Reshaping a minibinder for an Acinetobacter NTF2 family protein

The target is a nuclear transport factor 2 (NTF2) family protein from Acinetobacter. The site lies mostly on its strands, where hydrophobic side chains sit alongside charged ones.

Target sequence: MDQQYFLDHYIGKFNRQDPAGFEEFFAPNIKMFNGGLIFEGVEAVKEHYRQIWSVMRETLNVKEYLPVSDSRLVIELHTHFDVPESQTETPFGEIKQGQQFDFHGLILYKIDENHQFYEVHVSYFNFIKTDADGTKTNLGMPH

Starting binder, 72 residues: SKKFLKKLRKFMKYEEKRAKRVLKKKPSPELESALKEYEELTKNDDDDDDYMDEEAFDKIFQIIFLVNKLEQ

Backbone model:
Amino acid sequence: MDQQYFLDHYIGKFNRQDPAGFEEFFAPNIKMFNGGLIFEGVEAVKEHYRQIWSVMRETLNVKEYLPVSDSRLVIELHTHFDVPESQTETPFGEIKQGQQFDFHGLILYKIDENHQFYEVHVSYFNFIKTDADGTKTNLGMPH
Amino acid sequence: SKKFLKKLRKFMKYEEKRAKRVLKKKPSPELESALKEYEELTKNDDDDDDYMDEEAFDKIFQIIFLVNKLEQ
Repeated sequence: MDQQYFLDHYIGKFNRQDPAGFEEFFAPNIKMFNGGLIFEGVEAVKEHYRQIWSVMRETLNVKEYLPVSDSRLVIELHTHFDVPESQTETPFGEIKQGQQFDFHGLILYKIDENHQFYEVHVSYFNFIKTDADGTKTNLGMPH
Repeated sequence: SKKFLKKLRKFMKYEEKRAKRVLKKKPSPELESALKEYEELTKNDDDDDDYMDEEAFDKIFQIIFLVNKLEQ
């Protein structure tokens, strides 16, 4: 997988909240393992992020890029969330205007013979909530 | 990058230790089996190796998922 192409066409689309990156990069039978949850198929992943993006702005910052082999890619990333409006029920529970969330972690991508991702494994080092007053809370695993 | 690969090896060792702690508190035949397989795959590993065993790498991410599921 070319790093600049991945950054421009997968990460870039993600950061514009454009699900077209999932359509281009995912095998039809994709499985995404995120915390203790499994999302099966492209539409399940798109729905997951549609729900998040409906209430938060999510931005991915790729810190490291390592093609372990032709079939395995690992990235280290920082994910930032902004909360523009308070919401009582979200994938993160209750969220309040002006809160931010940050996680740092790794993503493993398993790549098939068609150069598409057939498994995605998200692993978190930490998950930090910052309240509008600047108070930080370590939430641990987001799921 | 060799620096990132070394960081990944430290991460894998940390997650192996975490999995063993969780297994002591919450018995799981599936997690126990995955850990035994992982230990066999990595028994001769060195932190300075420039090589990452793809099977060991896959197994640790399976283990992380199983641990997260148990703690859910």

Nothing here is measured in a lab: all structures and outcomes are computed predictions.

Helix 1 of the binder lays F4, L8 and F11 over a patch including target V74, L106 and F125. Helix 3 brings F57 and F61 to target L108, and F65 to target F33 and I38. Each round applies swaps to the incumbent, the best binder so far, and they carry forward only if they improve on it. Residues are the binder's unless marked as the target's.

Problem 1. What does F4V + D58W, spanning helices 1 and 3, do?

Solution. The modelled interaction gets much weaker. F4 had covered target L66, V74 and L106, while D58 formed salt bridges with target R72 and K110. No reliable pose emerges, but valine's shorter reach and the lost negative charge are both plausible causes.

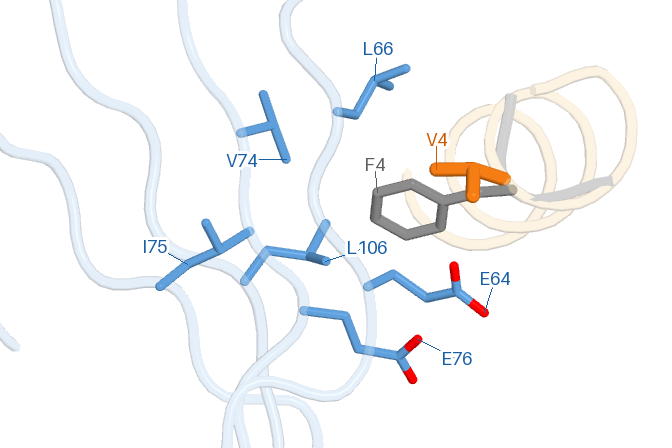
F4V, with the old side chain gray, the new one orange, and target residues including L66, V74 and L106 blue. Throughout, dashed lines are the polar contacts of just the one model drawn; the text follows the consensus of the predictions, so the two can differ.

Problem 2. How does F4R + K7R + E54W fare?

Solution. It is predicted to diminish binding sharply. Both arginines pair with target E64, but R4 abandons target V74 and L106. On helix 3, W54 loses glutamate's hydrogen bonds to target S69 and S71. Extra salt bridges apparently cannot repay these losses.

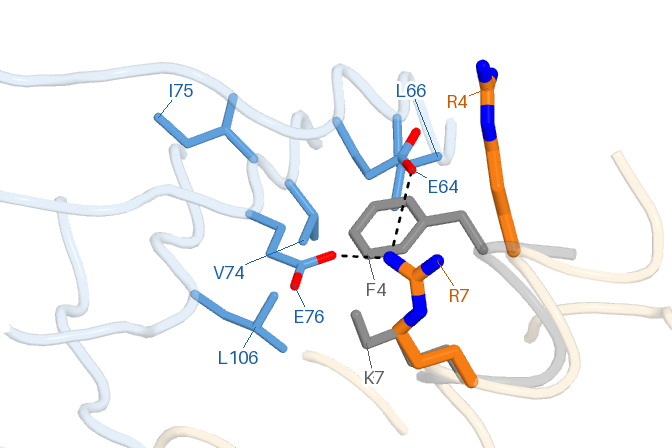
F4R + K7R near target E64, V74, E76 and L106.

Problem 3. What follows from F11K + M52F + D58Q?

Solution. The combination is computed to be unfavorable. Loop residue F52 reaches target V74 as well as V68, but K11 leaves target L106. Neutral Q58 trades both salt bridges for contact with target L108, possibly a poor exchange.

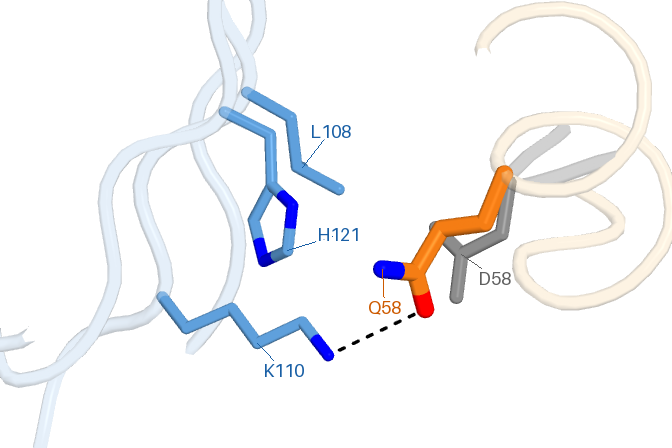
D58Q beside target L108, K110 and H121, with the old binder laid onto the new pose.

Problem 4. Where does S1M + F65Y lead?

Solution. The modelled interaction weakens. At the chain's tip, M1 settles against target L66, and Y65 keeps phenylalanine's partners, target F33, G36 and I38. Beyond N68 leaving target M141, the contacts offer little explanation.

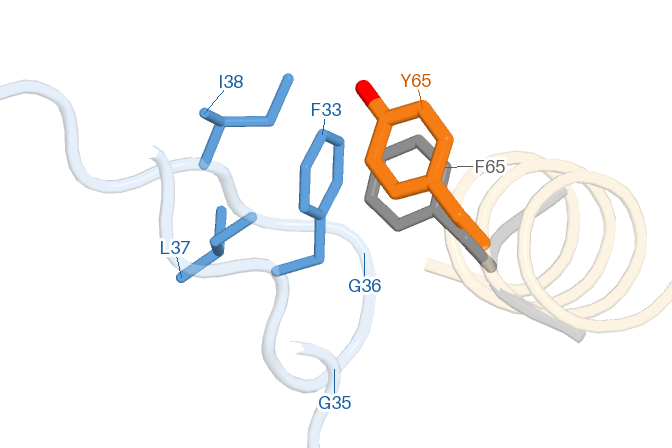
F65Y beside target F33, G36 and I38.

Problem 5. What happens with D58A + F61Y, both on helix 3?

Solution. The pair is predicted to be very damaging, and the binder's placement becomes uncertain. Alanine cannot form D58's salt bridges. F61 had rested on target L106, L108, H121 and S123, where an added hydroxyl may be hard to bury.

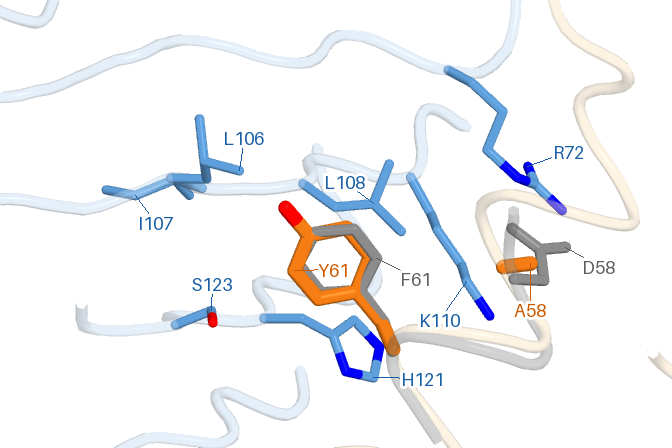
D58A + F61Y among target R72, L106, L108, K110 and H121.

Problem 6. How do the aromatic swaps F11W + E54Y + F65Y compare with the incumbent?

Solution. Predicted binding diminishes. W11 and Y65 retain their predecessors' partners, but Y54 drops the hydrogen bonds to target S69 and S71. L8 also leaves target V74, and F57 leaves target L108, suggesting that the added bulk disturbs nearby packing.

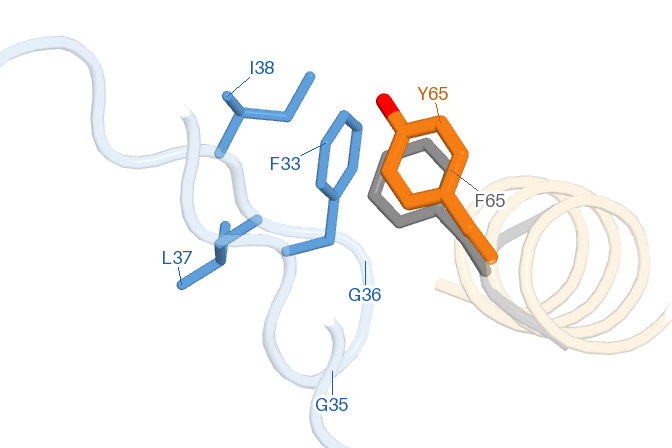
F65Y with target F33, L37 and I38.

Problem 7. What is the effect of K7Y + F11N + F65I?

Solution. It is computed to be highly unfavorable, leaving no dependable pose. Tyrosine cannot reproduce K7's salt bridge to target E76. Also gone are the rings that covered target L106 and F125 (F11) and target F33 and I38 (F65). Any of these losses could matter.

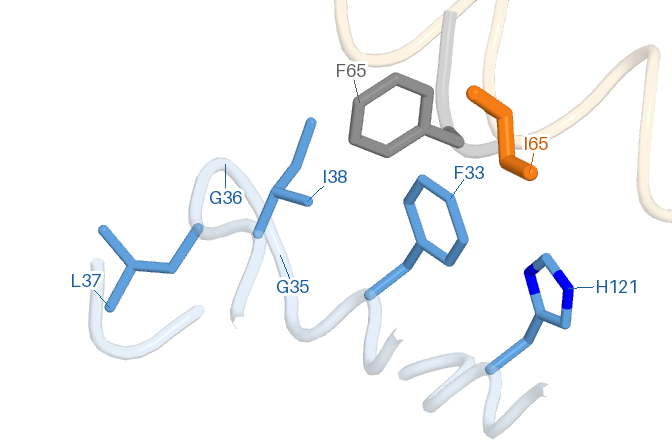
F65I near target F33, G36 and I38.

Problem 8. What about L5Y + E54P + F65W?

Solution. The modelled interaction gets weaker. Y5 on helix 1 meets target L66, and W65 adds a hydrogen bond to the backbone of target L37. However, P54 forfeits contacts with target S69, S71 and R72, while L8 and F57 again leave target V74 and L108, which may outweigh the gains.

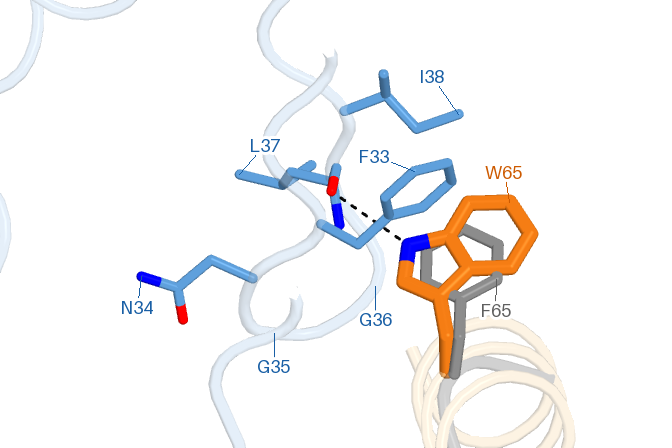
F65W beside target F33, G36, L37 and I38.

Problem 9. How does D58G + F65I turn out?

Solution. Predicted binding falls steeply, with no trustworthy pose to inspect. Glycine removes the charge that paired with target R72 and K110 and may loosen helix 3. Isoleucine may also fit against target G36 less well than a flat ring.

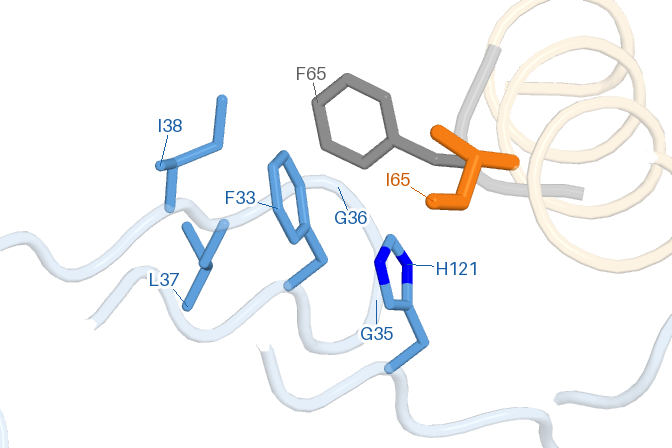
F65I with target F33, G36, I38 and H121.

Problem 10. What comes of R18M + N68I, on helices 1 and 3?

Solution. These swaps are computed to be unfavorable. M18 reaches target H143, whereas arginine had no steady partner, and E15 hydrogen-bonds there too. I68 loses asparagine's close fit against target G35 and M141, perhaps costing more than the new contacts supply.

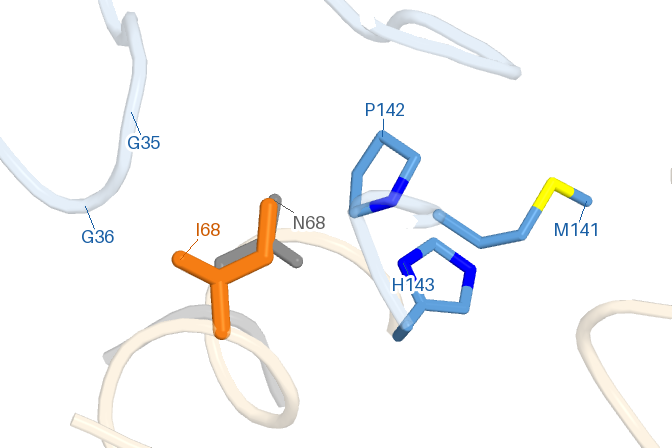
N68I near target G35, M141 and H143.

Problem 11. What does S1N + L8I + E54I bring?

Solution. It is predicted to boost binding, and all three swaps enter the incumbent. N1 gains a hydrogen bond to target E64. I8 only grazes leucine's former partners, while F4 adds target I75. I54 gives up hydrogen bonding but stays against target R72, whose long hydrocarbon stem may suit it. No swap can be credited individually.

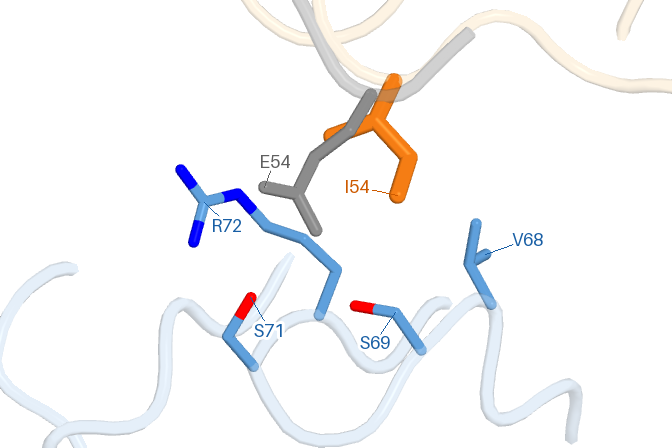
E54I beside target S69, S71 and R72.

Problem 12. How does F4K + K7V + I54E perform?

Solution. The modelled interaction becomes far weaker. E54 recovers a hydrogen bond to target S69, and K4 makes one to the backbone of target Y65. These seem poor compensation for losing F4's contacts with target I75, E76 and L106 and K7's salt bridge.

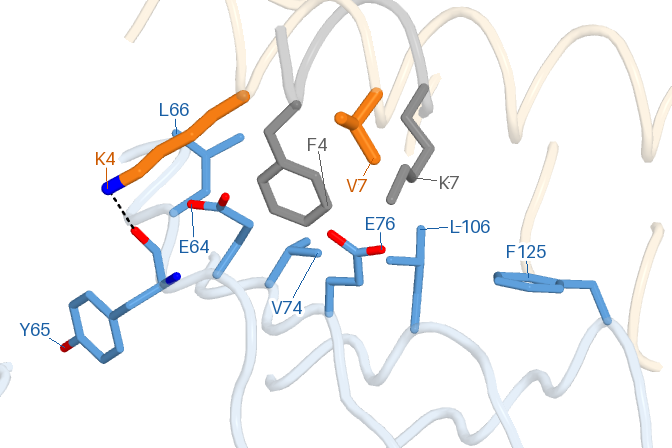
F4K + K7V among target E64, Y65, E76 and L106.

Problem 13. What results from F57L + Q62D on helix 3?

Solution. The pair is predicted to be advantageous and joins the incumbent. L57 keeps the ring's partners, target V74 and L108, and I8 now also meets target V74, perhaps because leucine leaves more room. D62 brushes target H121, whereas glutamine had no steady contact. Either swap could be responsible.

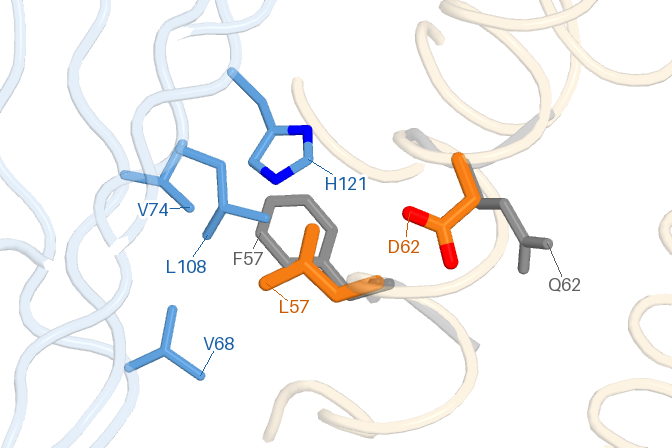
F57L + Q62D near target V74, L108 and H121.

Problem 14. What do the hydrophobic swaps L57I + F61I + I64L do?

Solution. They greatly diminish predicted binding, and the binder shifts. I57 moves from target V74 and L108 to V68, I61 exchanges target H121 for K110, and L64 loses target S123. D58's bridge to target K110 also breaks. Shape seems to matter here as well as hydrophobicity.

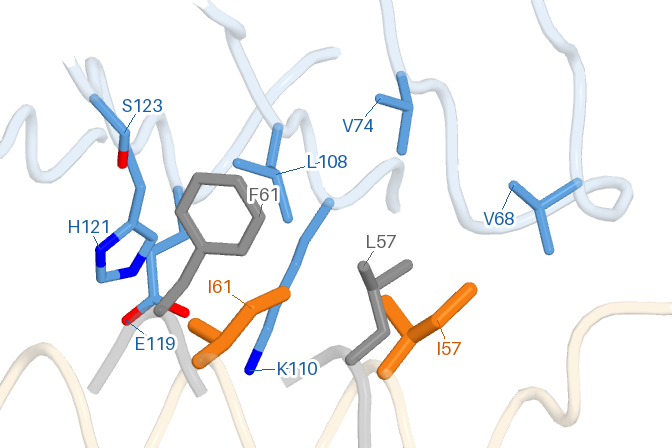
L57I + F61I among target V68, V74, L108, K110 and H121.

Problem 15. What about Y51E + M52I + K59V, in helix 3 and the loop before it?

Solution. The swaps are predicted to be tolerated but bring no clear gain, so the incumbent stays. Positions 51 and 59 lack steady target contacts before and after. I52 merely skims target V68, where methionine had rested, suggesting that this contact is secondary.

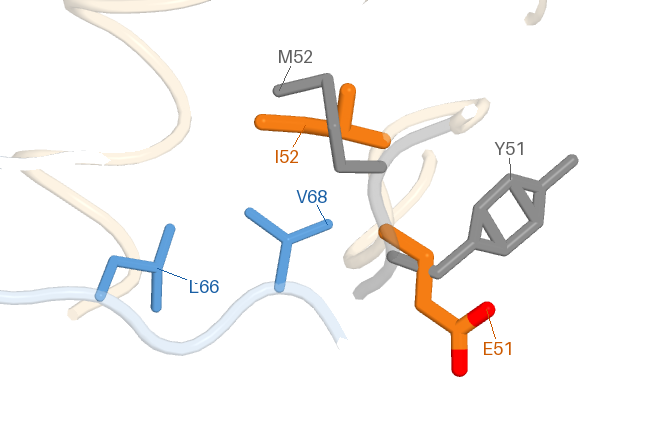
Y51E + M52I with target L66 and V68.

Problem 16. Where does F4D + L5V + I54T lead?

Solution. It is computed to be strongly unfavorable. Of F4's broad footprint, D4 keeps only target L66. V5 loses a glancing contact, and T54 remains on target R72. A short, negative side chain probably suits neither the hydrophobic patch nor neighboring target E64 and E76.

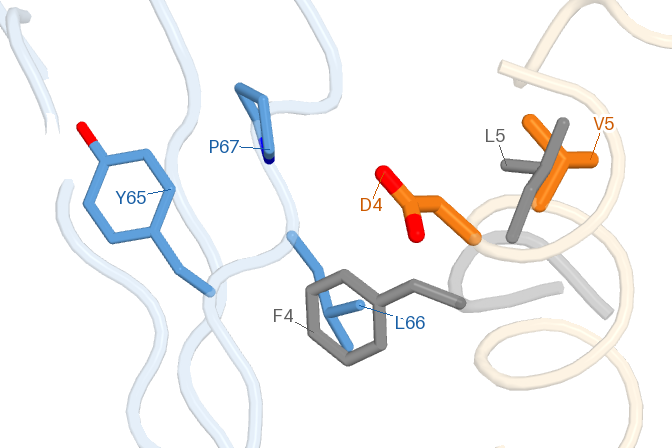
F4D + L5V beside target Y65, L66 and P67, with the old binder overlaid on the new pose.

Problem 17. How does F4M + L57E fare?

Solution. The modelled interaction weakens greatly. M4 keeps several partners but misses target V74 and L106. E57 hardly reaches target V74 and L108, nonpolar residues that leucine had covered and that likely make poor company for a charge.

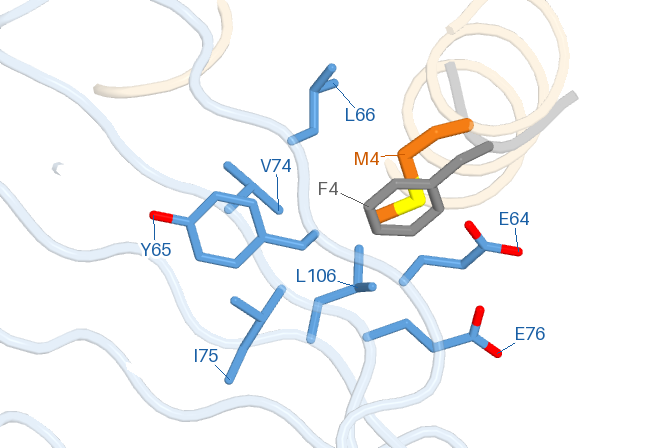
F4M among target L66, V74, I75, E76 and L106.

The best design overall comes from round 13 and carries S1N + L8I + E54I + F57L + Q62D. Its modelled interaction is far stronger than the starting binder's, and its interface is confidently predicted.

Final sequence: NKKFLKKIRKFMKYEEKRAKRVLKKKPSPELESALKEYEELTKNDDDDDDYMDIEALDKIFDIIFLVNKLEQ

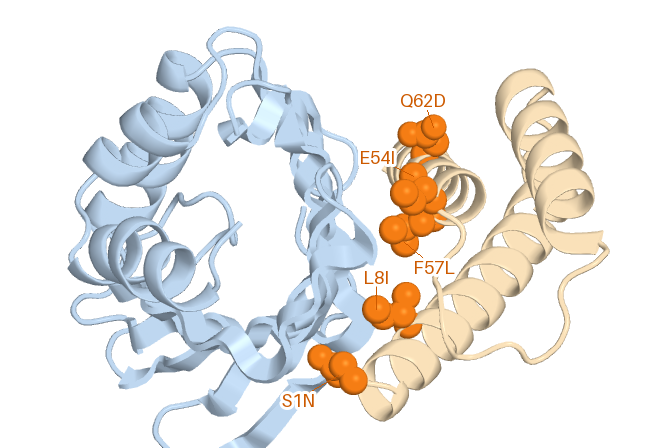
The final complex, with the target pale blue, the binder pale orange and side chains that differ from the start as orange spheres.

The predictions favor closely fitted hydrophobic side chains across the target's strands, although every round combines swaps, so individual preferences are inferred. Phenylalanine is favored at position 4 over target L66, V74 and L106, at 11 on target L106, at 61 on target L108 and H121, and at 65 against target F33, G36 and I38. Aliphatic residues serve at 8 and 57, around target V74, and at 54 against target R72. Complementary charges complete the interface, with K7 facing target E76 and D58 facing target R72 and K110.

The same predictions discourage charged or smaller residues at 4, a negative charge at 57, neutralizing 58, and replacing the phenylalanines at 11, 61 or 65, even with other aromatics. They favor preserving the central packing over adding contacts around its edge.